# Designing a minibinder for an SMI1/KNR4 family protein

The target is an SMI1/KNR4 family protein from Eubacteriales.

Target sequence: MHIEKSGKVKLPHQYRNWEVEICGDSDDTGGFYLIIFHDKEQLLYWDTTEAGILQQIINDDFEIEWFA

Starting binder sequence: PLHYQVIPANPPPKARSRVVPEGDRRTIDFTPPAPGDPDRLEWVTLDVEVSDADVDADIAAIAAALRAEGLDPRGFTVVVRDPDGRLTVYPAAR

Predicted structure:
Amino acid sequence: MHIEKSGKVKLPHQYRNWEVEICGDSDDTGGFYLIIFHDKEQLLYWDTTEAGILQQIINDDFEIEWFA
Amino acid sequence: PLHYQVIPANPPPKARSRVVPEGDRRTIDFTPPAPGDPDRLEWVTLDVEVSDADVDADIAAIAAALRAEGLDPRGFTVVVRDPDGRLTVYPAAR
């Protein structure tokens, strides 16, 4: 599984500074995973495209500060 | 601890999962692949006890929980994230 990019949550405040990673894995599911995590808690999103994942988290009111 | 999450196996258009570990228990929420009312997001919730050591046994427990909810494990995968952050994908059905 290859990390495509990473970042941290700016909003909502309850998830502020949680780590975010997007991983592509066309060999297994043919899609993209987005993981928002901190300590022991983890949220996972999946979609066929990266744009679709980004739209899903926007719909859930996330704002991400992406690194590199 | 290992994070176990569930998504539909066959190309689901939009899938998401959430896991909160509480000791040996896992509350695993996920969206099934069925079309639904966009204003009524209905999550399936599994409560599963896991070993955090025997991934095969833990996946079997998740499959049993899926069957208890009336779902066929052959339609789902288990995404496992280890403490190093590496993801591995397993079929829920063995």

All structures and effects on binding described here are computed predictions, not laboratory measurements.

## The binder's strands

What does V89->W, in the binder's sixth strand, do to binding? It weakens predicted binding relative to the starting design, which remains the template, the design on which each trial builds. Neither version docks convincingly, so no contact explains why the bulkier tryptophan fares worse.

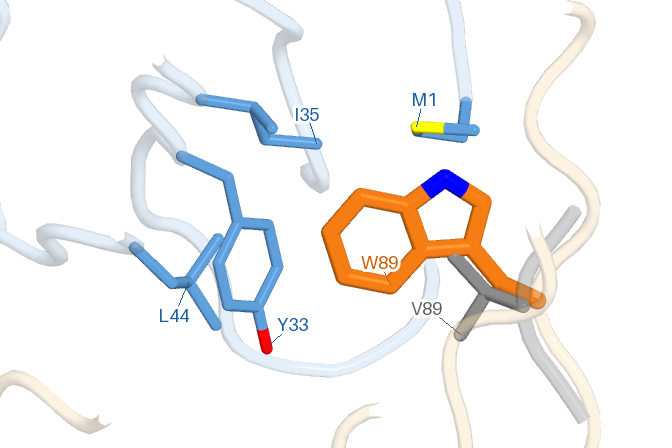
V89->W near target M1, Y33, I35 and L44, with the old binder laid onto the new pose, the old side chain gray, the new one orange and target residues blue. Dashes in these pictures mark polar contacts in a single prediction; the text follows the consensus of the predictions, so the two can differ.

What consequence would you predict for target engagement from S17->L, in the second strand? Probably weaker engagement. The binder's placement is uncertain with either serine or leucine, leaving the result unexplained, and serine stays.

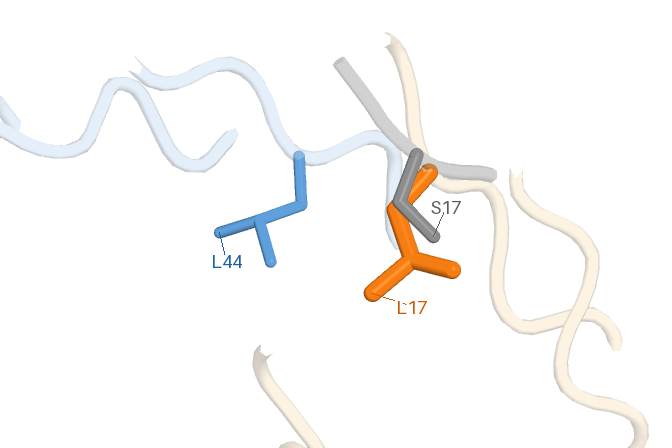
S17->L beside target L44.

Would Q5->F, in the first strand, hurt the binder's grip? No, it is predicted to improve it. The previously unsettled binder now takes a definite position, with phenylalanine against target Q42, L43 and L44. The ring plausibly gives these leucines a hydrophobic partner that glutamine cannot provide. F5 enters the template.

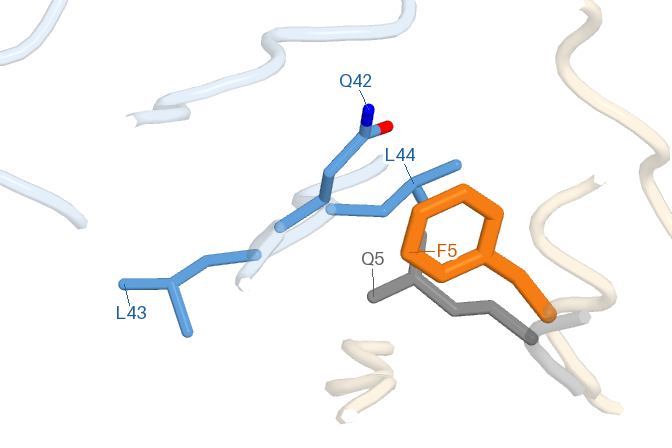
Q5->F with target Q42, L43 and L44.

Does the F5->D variant bind less well than the template? Yes, it is modelled to bind less well. Without the ring against target Q42, L43 and L44, the binder again lacks a reliable placement. A small, charged side chain probably suits this largely nonpolar patch poorly, and F5 stays.

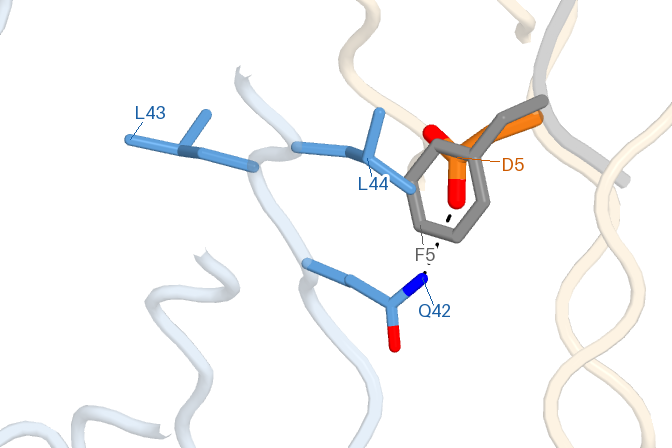
F5->D with target Q42, L43 and L44.

## Around target K40 and Q42

What is the predicted effect of P21->V, in the second strand? Positive. Proline only rests against target K40, whereas valine also forms a backbone hydrogen bond with it. Valine has the amide hydrogen that proline lacks, which may help the strand pair with the target. Although binder H3 loses its own bond to the K40 backbone, V21 is carried forward.

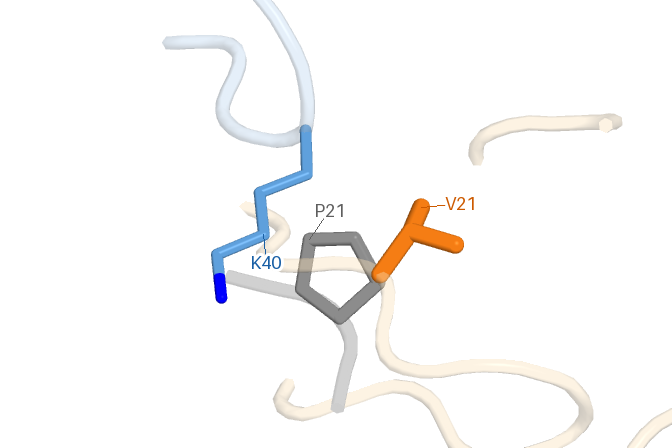
P21->V beside target K40.

Does R81->I, in the fifth strand, leave affinity intact? No, predicted affinity drops sharply. Arginine forms a salt bridge with target E21, lies against I35, F37 and Q42, and hydrogen bonds to Q42. Isoleucine keeps only the I35 contact. Binder H3 also loses its bond to target Q42, and binder L87 leaves target C23. The site appears to need arginine's reach and charged tip, so R81 stays.

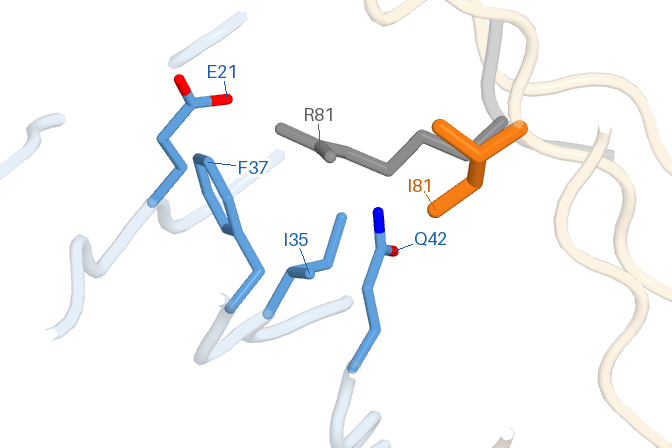
R81->I with target E21, I35, F37 and Q42.

What does H3->F, in the first strand, do to binding? It strengthens predicted binding. Histidine touches and hydrogen bonds to target Q42, while phenylalanine gives up the bond and spreads across K40, E41 and Q42. Wider packing against the carbon portions of these polar residues may outweigh the lost bond. F3 joins the template.

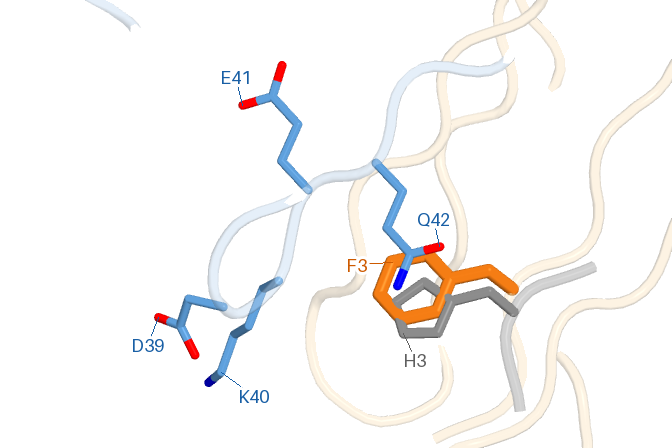
H3->F with target D39, K40, E41 and Q42.

What would you predict for target engagement after V21->L? Probably no change. Leucine, like valine, touches target K40 and bonds to its backbone. This fits the idea that the main chain matters more here than side chain size. The template keeps valine.

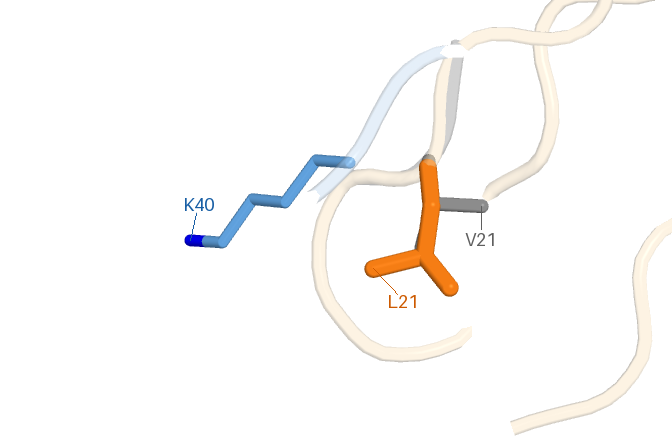
V21->L beside target K40.

## Around the target's aromatic residues

Would K14->G, in the second strand, hurt the binder's grip? No, binding is expected to hold steady. Lysine's contact with target Q56 gives way to a backbone hydrogen bond between glycine and target W46. The gain and loss may cancel, and the template is unchanged.

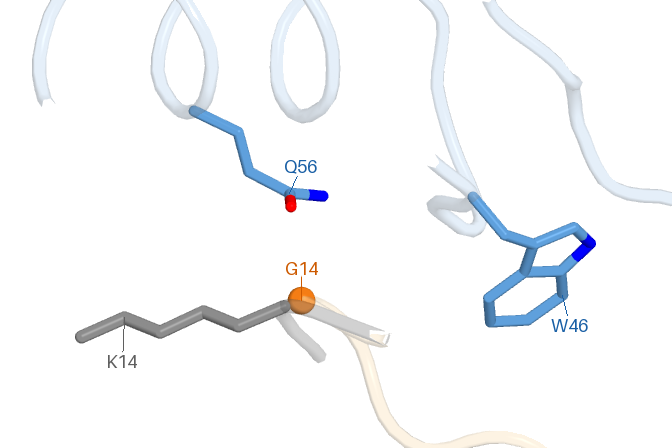
K14->G with target W46 and Q56.

Does the V79->L variant, altered in the fifth strand, bind less well than the template? No, about as well in the prediction. Valine touches target Y33 and L44, and leucine only Y33, suggesting that this L44 contact is dispensable. V79 stays.

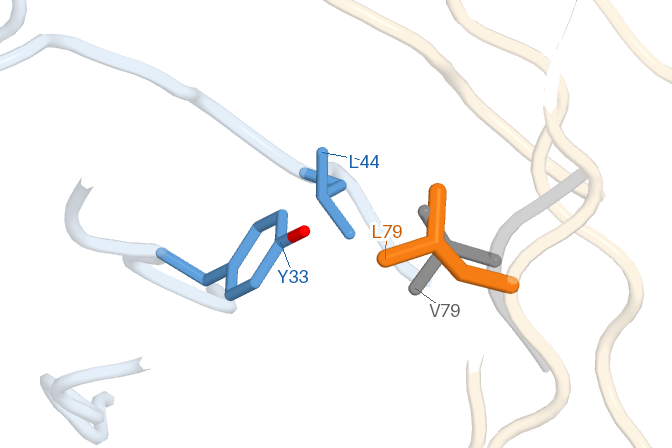
V79->L with target Y33 and L44.

What is the computed effect of R16->M, in the second strand? Neutral. Methionine loses arginine's salt bridge with target D60 but still lies against Y45. A long, flexible side chain may be enough here, even without a charge. The template retains arginine.

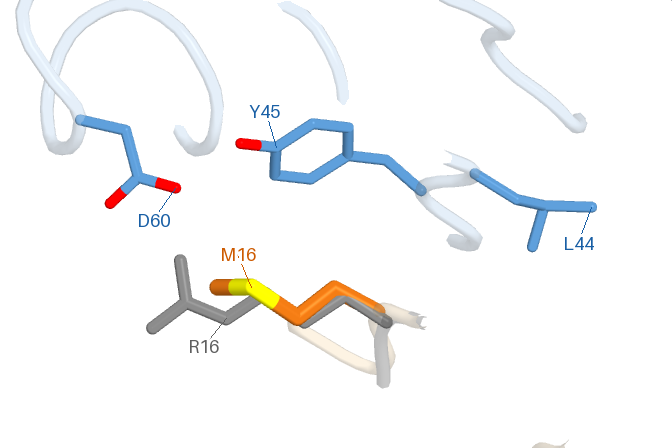
R16->M with target L44, Y45 and D60.

Do K14->G, S17->A and T77->Y together leave affinity as it is? No, predicted affinity increases. Glycine again trades the target Q56 contact for a backbone bond with W46. Alanine keeps serine's backbone bond to target L44 and adds packing against it. In the fifth strand, tyrosine reaches target D28 and T29, where threonine has no lasting contact. Binder V79, meanwhile, loses touch with target L44.

All three substitutions enter the template. Since K14->G alone changes little, the added packing may be what helps, but this trial cannot assign credit to any one substitution.

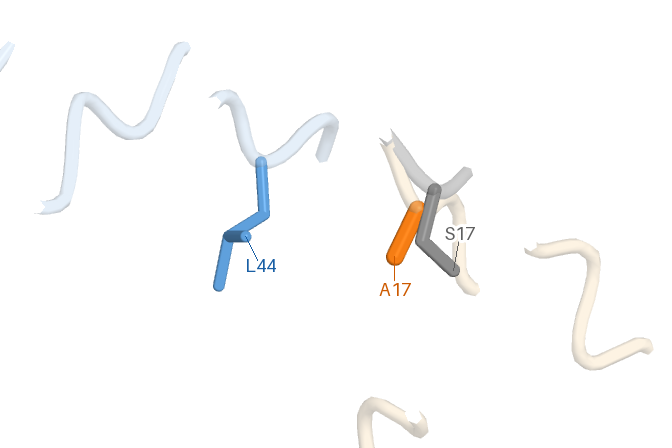
S17->A beside target L44.

## The binder's amino terminus and first three strands

What does P1->Q, in the binder's opening loop, do to binding? It weakens modelled binding. Proline has no consistent target contact, and glutamine merely grazes target D39 and K40. These contacts do not explain the decline, and P1 stays.

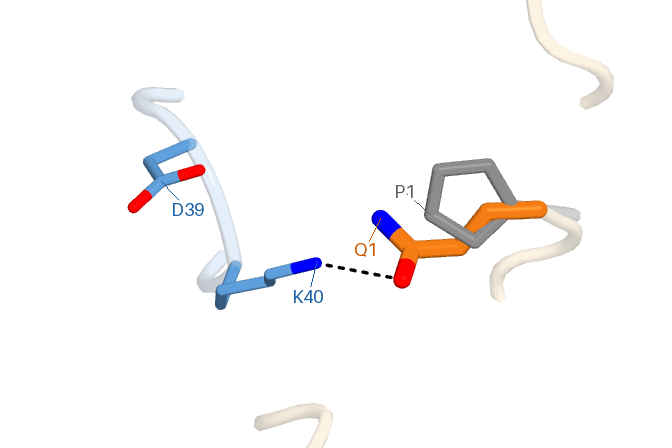
P1->Q near target D39 and K40.

What consequence would you predict for F5->N, back in the first strand? Probably much weaker engagement. Phenylalanine sits against target Q42 and L44 in this template, while asparagine hydrogen bonds to Q42 and still touches L44. Elsewhere, binder G14 and A15 lose their backbone bonds to target W46, and binder R81 loses its bond to target Q42. New contacts from binder V79 to target L44 and binder V89 to target Y33 do not compensate. As with aspartate, a small polar residue seems unable to seat the binder as the ring does. F5 stays.

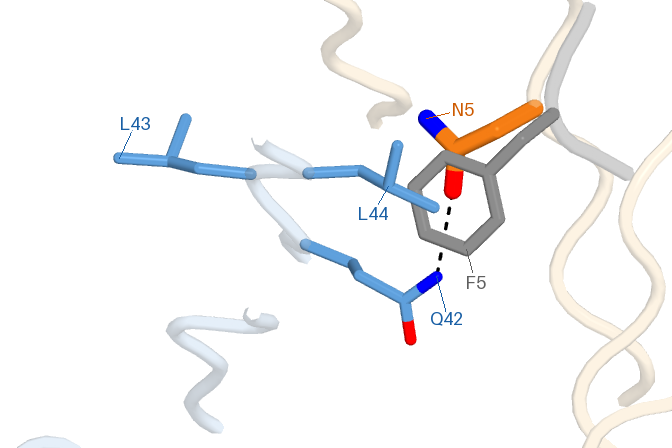
F5->N with target Q42, L43 and L44.

Would P32->K, in the third strand, hurt the binder's grip? No, the predicted grip improves, and K32 joins the template. Neither residue keeps in contact with the target, so the interface offers no explanation. Removing a proline from a strand might help the binder's own fold.

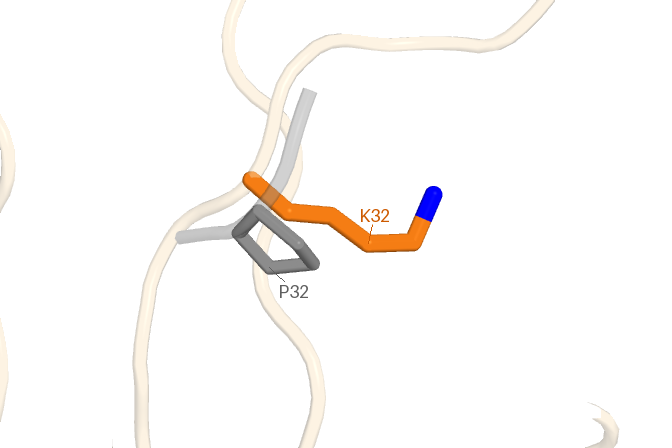
P32->K, with no target residue close enough to be drawn.

Does the R16->L variant bind less well than the template? Yes, it is predicted to bind far less well, and R16 stays. Leucine keeps the contact with target Y45 and loses the salt bridge to D60. Binder I7 and P11 also part from target Y33 and T29, respectively, and binder G14 loses its bond to target W46, although binder V79 and L87 gain contacts with target L44 and I35.

Methionine loses the same salt bridge at no evident cost, so charge alone is an unlikely explanation. Leucine's shorter, branched shape may shift the binder, though the two trials use different templates.

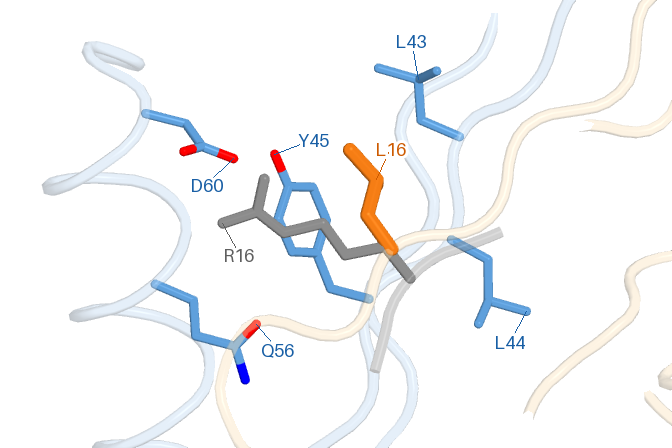
R16->L with target L43, L44, Y45, Q56 and D60.

## The whole interface

The best design carries H3->F, Q5->F, K14->G, S17->A, P21->V, P32->K and T77->Y. It has a confidently modelled interface and is predicted to bind far better than the starting design.

Its sequence: PLFYFVIPANPPPGARARVVVEGDRRTIDFTKPAPGDPDRLEWVTLDVEVSDADVDADIAAIAAALRAEGLDPRGFYVVVRDPDGRLTVYPAAR

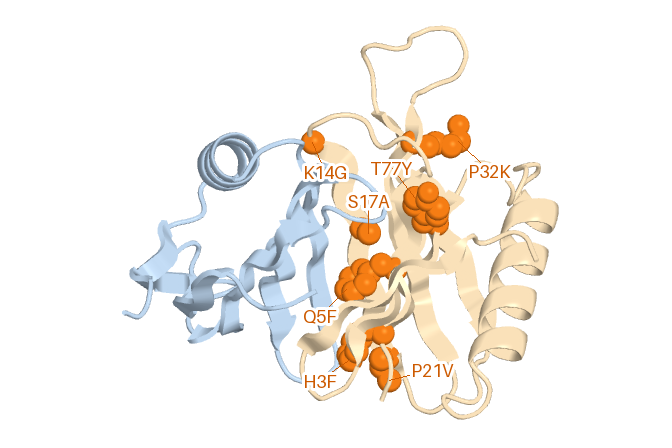
The final complex, with the target pale blue, the binder pale orange and side chains that differ from the start as orange spheres.

What does this target want from a binder? The predictions favor a strand that pairs with the target's backbone, with binder G14 and A15 bonding to target W46, and binder A17, V19 and V21 to target L44, Q42 and K40. Alongside it, they favor phenylalanines at binder positions 3 and 5, covering the target's K40 to L44 stretch, and arginine at 81, bridging to target E21 while lying against I35, F37 and Q42.

Binder position 16 appears to need a long, flexible side chain such as arginine or methionine, while 21 and 79 accept valine or leucine. G14, A17 and Y77 are favored as a group. The predictions argue against small polar residues at 5, isoleucine at 81, leucine at 16, glutamine at 1, and proline at strand positions 21 and 32.